The surface we are looking at belongs to an AMP-dependent synthetase/ligase domain-containing protein from Aeromicrobium. It combines hydrophobic side chains on neighbouring helices with a loop rich in alanine and glycine, and charged residues are scattered across both.

Here is the target: MSSLAFEALDRHVIGGRADDLAVAGAARPVTYARLLELSAALGGGLRLLGVEPGTSVDLRVEPGLDQVVAVLAVVRLHLEVAEGGDPRLGGADPLRVHLGTDEYEWDTVLKAGAGNPAGAAERDPEGYSDRMRARFGHLLDPLLGGGTVTL

And here is our starting minibinder, 90 residues long: MSLLDYLRRVIRFDPRRMWDYDDPEEADEEIERVFRRLVEAFREENGSFDLDDFFDFFGEKEVRDFFRYHLFPLNAVIRRRRRRLRRLLR

Here is the predicted structure of the unmutated complex.
């Protein structure tokens, strides 16, 4: 039994779908390879900031590509999602990571994480996949099938 | 049987291991070992090794995407080490 992160992304890249469309309906379509790169970079950046598995994240990212990337990074790191969590992912012009009283621009976190990308875990904690699919199935279920998230 | 299934069940290799390396030389050595084992297993099953038959059997995209999957974390480690070295050499 592989992790949700692996089954939604890594499996499809390894399986010859790297250039298949993972996210559409935005100004620029994103392949599975690109989605993996972005999600691993965001996960890596959060990890560099000290965000550990089990941490509750306040996820305030608007629907769109950034939200898909955020959800996949959360799942990749085995983070929880809860109102009032720390860090908080959100804001505008630009999008930011808020950690305590500090804040970091989204692109800065991605750039740092691109040099330290997060891998997919071997397995999920018990019940984790069900919780995340219950909340984010509209994003995760198409990806689990190797399909395309239409925004 | 997909390349991923073959790697996991016959070769007993988990591609996620490549994301755990911090040393590019170790990562390169592991990929080389995996490739040699794939060639040997293919040769045992088919009597000989021919690269075109290998790509036909597993799928060219699958083989290329397997290596692309490993290049992403490897390139990050290489870039990180190059930046560190340049700072030390200034």
């Amino acid at each position: 039994m592989s992790s949700l992160a692996f089954e939604a992304l890594d499996r499809h890249v390894i399986g010859g779908r790297a250039d298949d469309l993972a996210v559409a309906g935005a100004a620029r379509p994103v392949t599975y390879a690109r989605l993996l790169e972005l999600s691993a970079a965001l996960g890596g950046g959060l990890r560099l900031l000290g965000v550990e598995p089990g941490t509750s994240v306040d996820l305030r990212v608007e629907p769109g590509l950034d939200q898909v990337v955020a959800v996949l990074a959360v799942v990749r790191l085995h983070l929880e999602v809860a109102e009032g969590g720390d860090p908080r992912l959100g804001g505008a012009d630009p999008l930011r990571v808020h950690l305590g009283t500090d804040e970091y621009e989204w692109d800065t976190v991605l750039k740092a994480g691109a040099g330290n990308p997060a891998g997919a875990a071997e397995r999920d904690p018990e019940g984790y996949s069900d919780r995340m699919r219950a909340r984010f199935g509209h994003l995760l279920d198409p990806l689990l099938g190797g399909g395309t998230v239409t925004l | 049987m997909s390349l991923l299934d073959y790697l996991r069940r016959v070769i007993r290799f988990d591609p996620r291991r490549m994301w755990d390396y911090d040393d590019p030389e170790e990562a390169d050595e592991e990929i080389e070992r995996v490739f040699r084992r794939l060639v040997e297993a293919f040769r045992e099953e088919n009597g000989s090794f021919d690269l075109d038959d290998f790509f036909d059997f597993f799928g060219e995209k699958e083989v290329r995407d397997f290596f692309r999957y490993h290049l992403f974390p490897l390139n990050a480690v290489i870039r990180r080490r190059r930046r560190r070295l340049r700072r030390l050499l200034r």

Every structure and binding verdict here is predicted from a modelled interface; nothing is measured. Each mutant is built on the incumbent, our best design so far, and substitutions are always in the binder.

## Mutant 1

We begin with R17->E/W19->F/L71->G. Of these, only W19 steadily touches the target, lying against L36, A40 and the loop from P117 to G119. This variant gives a large loss of predicted affinity, and the binder can no longer be placed reliably. Glycine may destabilize binder helix 5, but we cannot separate the three effects.

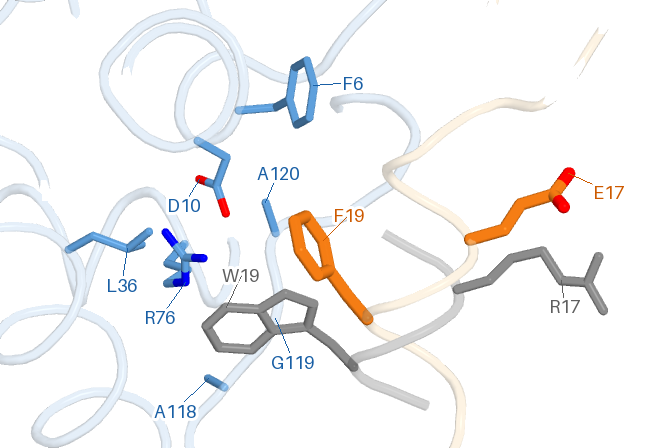
W19->F and R17->E near target L36, A118 and G119, with old side chains gray, new ones orange and target residues blue. Here and below, any dashes link polar atoms that lie close in one sampled model; a bond that most other predictions lack is treated as absent in the text.

## Mutant 2

Next comes D20->A/Y21->F/F66->A. Binder F66, in helix 5, grazes target I14; the other two make no lasting contact. The consequence is greatly weakened predicted binding, with no dependable pose. So little direct contact is at stake that the cause may lie within the binder's fold.

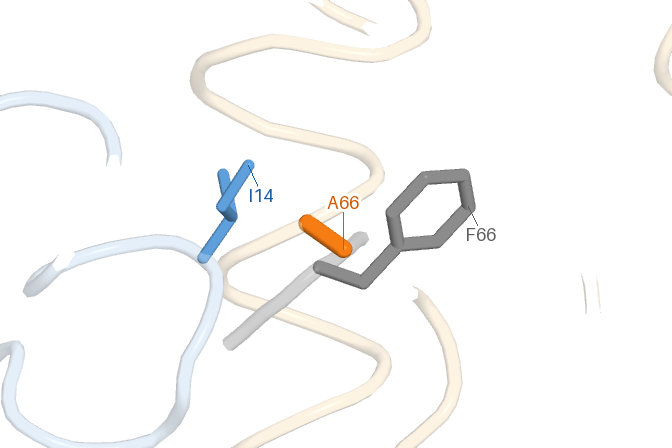
F66->A beside target I14.

## Mutant 3

R79->L replaces a helix 5 arginine that just reaches target A114. When it is introduced into the incumbent, predicted binding declines sharply. The binder has no clear placement, which that faint contact does not explain.

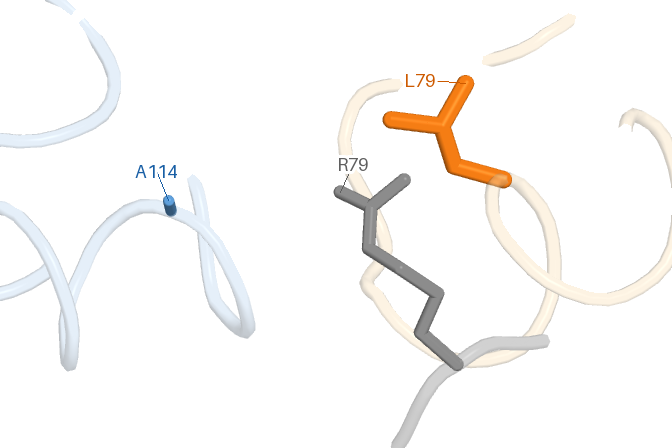
R79->L by target A114, with the mutant laid onto the earlier pose.

## Mutant 4

Now consider D65->G/R90->Q. Binder D65, in helix 5, rests on target G16 and A18 and hydrogen-bonds to the A18 backbone, while the terminal R90 has no steady partner. The variant brings a gain in predicted affinity and becomes the incumbent.

G65 only brushes target V13 and I14, and Q90 stays free. Removing a carboxylate near target D19 may help, though neither substitution is tested alone.

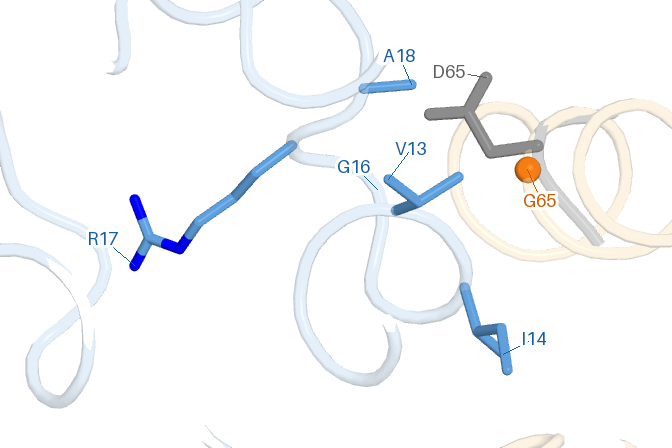
D65->G near target V13, I14, G16 and A18.

## Mutant 5

R8->F sits in helix 1. This arginine hydrogen-bonds to target S2 in the starting design, near the like-charged target R11, but holds no steady contact in the incumbent. The consequence is strengthened predicted binding, so we keep it.

F8 settles against target F6, and binder L4 picks up contact with target R11. An aromatic ring probably suits this hydrophobic spot better than a positive charge does.

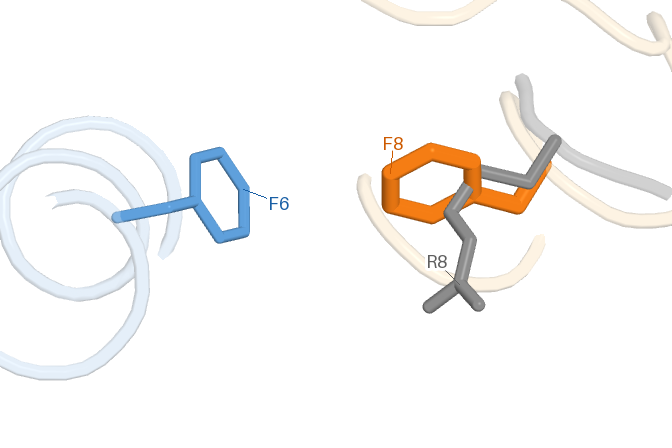
R8->F beside target F6.

## Mutant 6

E62->R/F66->V/R80->Y runs along helix 5. E62 lies against target G15, F66 skims target I14, and R80 hydrogen-bonds to target N116 and the G115 backbone. With these in place, predicted binding falls steeply, and no reliable pose emerges. Losing the arginine's hydrogen bonds is one plausible contributor.

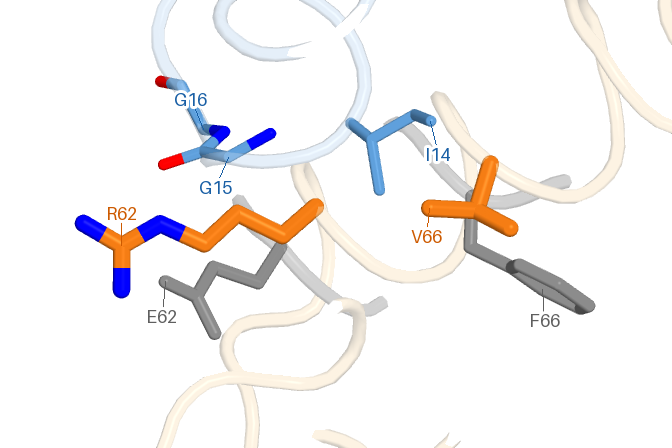
E62->R and F66->V near target I14, G15 and G16, superimposed on the earlier pose.

## Mutant 7

In F66->H/F72->D/R83->F, the main contact at stake is binder F72 against target L36 and E37. F66 and R83 lightly touch target I14 and G115, respectively. The variant shows a large predicted affinity loss.

The binder adopts a different pose, where D72 grazes target I14 and neither H66 nor F83 holds a contact. Aspartate is probably a poor match for a site made of leucine and glutamate.

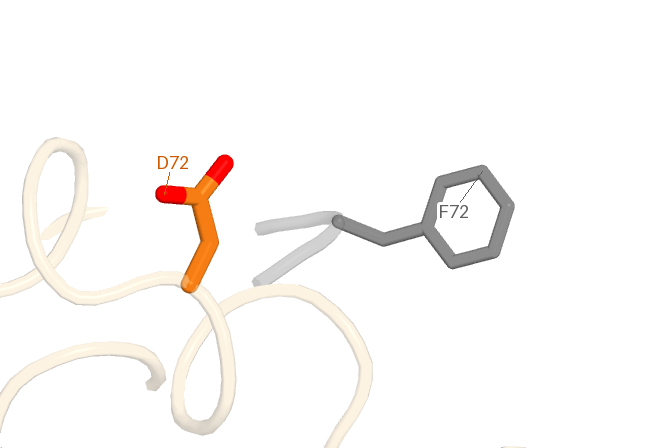
F72->D, with the old binder laid onto the new pose and no target residue close enough to draw.

## Mutant 8

Now take Y69->A/R79->E/R80->E. Binder Y69, in helix 5, hydrogen-bonds to target D10 and nestles among V13, I14 and L36. R79 brushes target A114, and R80 bonds to target G115 and N116. The consequence is much weaker predicted binding, with no trustworthy placement. Alanine cannot fill the tyrosine's space, and glutamate cannot donate arginine's hydrogen bonds; either could matter.

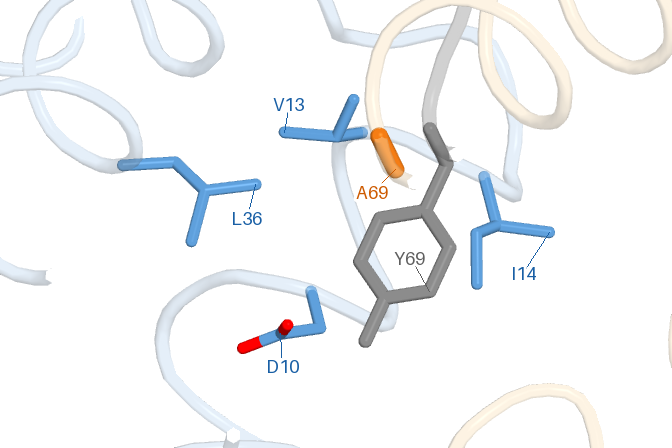
Y69->A among target D10, V13, I14 and L36.

## Mutant 9

W19->F/F55->K/R79->L revisits two substitutions and adds one in helix 4. W19 covers target L36, A40 and P117 to G119, F55 has no steady target contact, and R79 just reaches target A114. When these enter the incumbent, predicted binding improves greatly, and all three carry forward.

F19 keeps only the loop contacts, L79 rests on target A114, and K55 stays off the interface. Binder F72 now reaches target A40, and binder R83 hydrogen-bonds to the target K111 backbone. Remember that W19->F appeared in a losing mutant and R79->L lost on its own. Their effects seem to depend on context, perhaps K55 or the substitutions already kept.

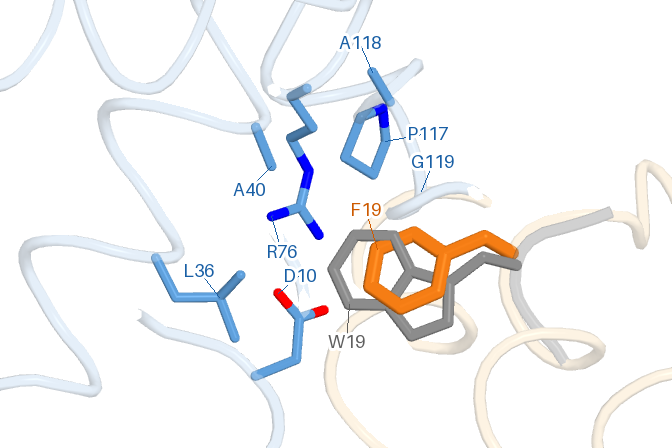
W19->F near target L36, A40 and P117 to G119.

## Mutant 10

With N46->H/F49->Y/H70->L we change helix 3, a loop and helix 5. Only H70 reaches the target, faintly, at I14. This variant yields a predicted affinity gain and takes over as incumbent.

None of the new side chains holds a target contact, but binder R16 now lies against target A121, and binder F66 against target I14. The benefit may be indirect, through the binder's own packing.

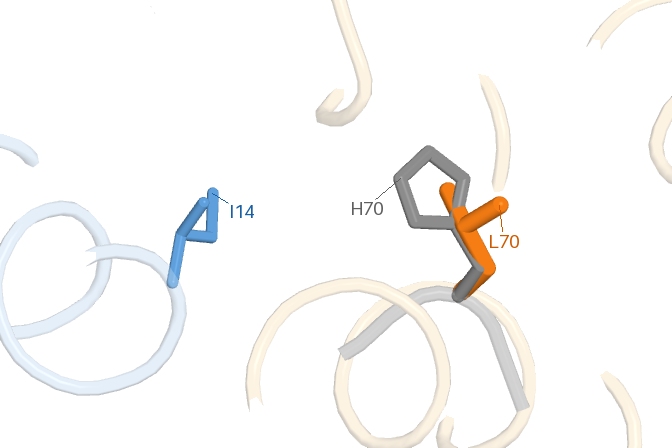
H70->L near target I14.

## Mutant 11

Y69->F/F72->A/R80->Q alters three contacts on helix 5. Y69 bonds to target D10, F72 covers target L36, E37, A40 and P117, and R80 bonds to target G115 and N116. The consequence is severely weakened predicted binding.

F69 keeps the tyrosine's packing without its hydrogen bond, while A72 and Q80 lose hold of the target. Binder R16 and A76 also give up some loop contacts. The damage probably reflects several of these losses, so we cannot single out the hydroxyl.

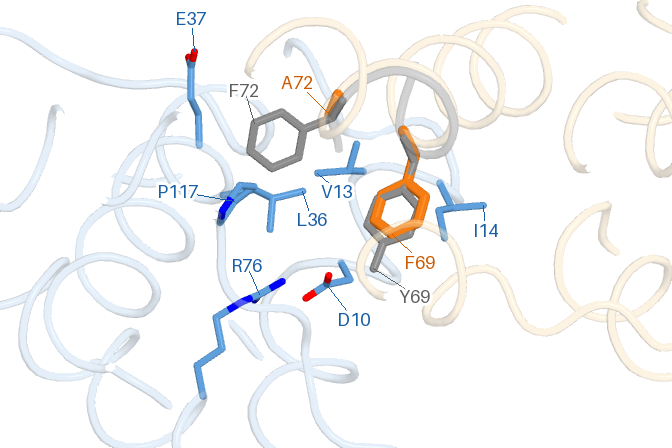
Y69->F and F72->A near target D10, I14, L36, E37 and P117.

## Mutant 12

K61->R exchanges one positive side chain for another where helix 5 meets target G16. When it is introduced, predicted binding holds about steady, and the incumbent stays. R61 adds a hydrogen bond to the target G16 backbone and a salt bridge to target D20. These may only repay the cost of desolvating and ordering the side chain.

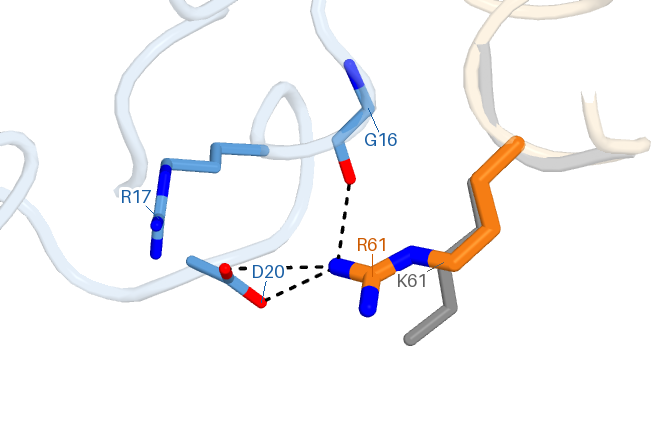
K61->R beside target G16, R17 and D20.

## Mutant 13

In F19->D/F66->L/R80->T, the old residues lie against target P117 to G119, I14, and G115 and N116, respectively. The variant suffers a large loss of predicted affinity.

D19 forms a salt bridge with target R47 and bonds to the G119 backbone, but leaves P117 and A118. L66 merely grazes the target, T80 holds no contact, and binder F8 and R16 lose interactions too. The new polar bonds apparently cannot make up for all that.

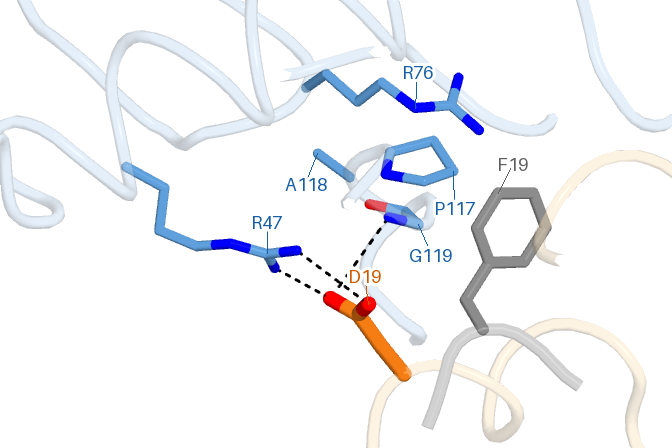
F19->D near target R47 and P117 to G119.

## Mutant 14

Next is D14->S/F66->W/Y69->N. Binder D14 sits in a loop near the like-charged target E122, F66 rests on target I14, and Y69 contacts target D10, V13, I14 and L36. The consequence is far weaker predicted binding, without a settled pose. Any relief of repulsion may be outweighed by losing the tyrosine ring or by crowding from tryptophan.

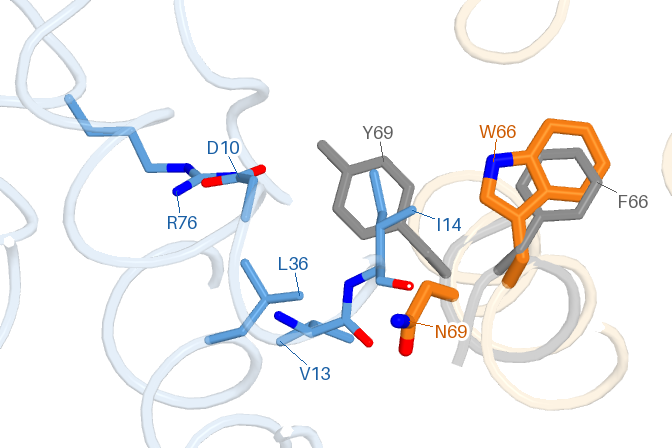
Y69->N and F66->W near target D10, V13, I14 and L36, overlaid on the earlier pose.

## Mutant 15

L4->A/R68->E changes a helix 1 leucine touching target F6, R11 and I14, and a helix 5 arginine paired with target D19. When both are introduced, predicted binding drops sharply, and the binder's placement becomes uncertain. A smaller hydrophobic side chain and a reversed charge facing D19 are both plausible causes.

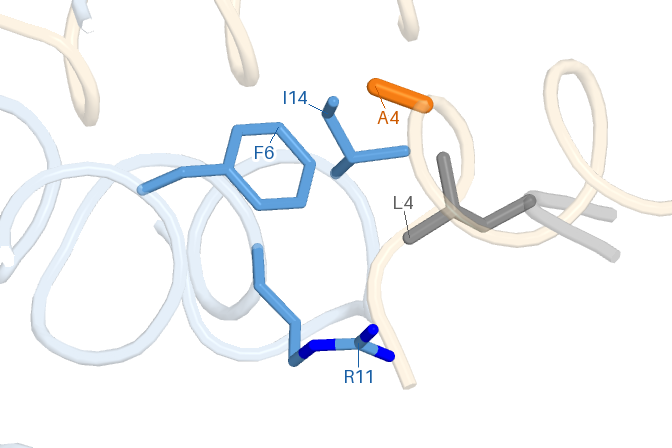
L4->A near target F6, R11 and I14, placed on the earlier pose.

## What this target asks of a binder

The best design is mutant 10, predicted to bind far better than the start. It carries R8->F/W19->F/N46->H/F49->Y/F55->K/D65->G/H70->L/R79->L/R90->Q.

Its sequence is: MSLLDYLFRVIRFDPRRMFDYDDPEEADEEIERVFRRLVEAFREEHGSYDLDDFKDFFGEKEVRGFFRYLLFPLNAVILRRRRRLRRLLQ

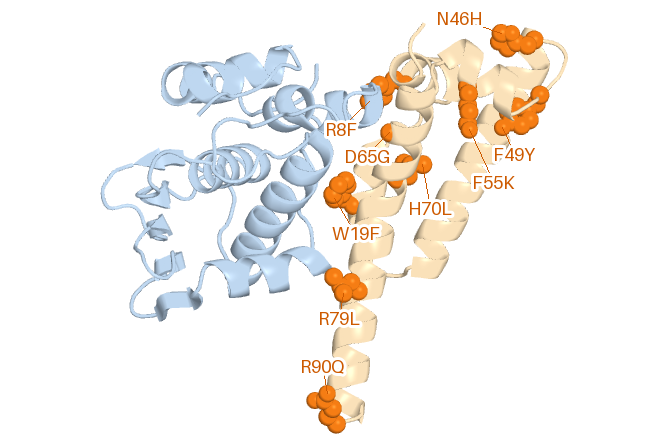
The final complex, with the target pale blue, the binder pale orange and side chains that differ from the start as orange spheres.

The predictions favor hydrophobic cover for target F6 and I14, supplied by binder L4, F8, P15 and F66, with F8 the only improvement shown in isolation. They favor aromatic rings at binder positions 69 and 72 around target L36, with tyrosine at 69 also bonding to target D10. Binder F19 lays another ring on the target loop from P117 to G119.

Around these, the favored design uses arginines: binder R16, R80 and R83 hydrogen-bond to the target backbone, and R68 pairs with target D19. An extra salt bridge from position 61 brings no clear predicted benefit.

The predictions argue against shrinking binder positions 4, 66, 69 and 72, putting acids at 19, 68 or 72, and replacing R80. Those warnings all come from combined substitutions, so take each as an inference about a position that has not been tested alone.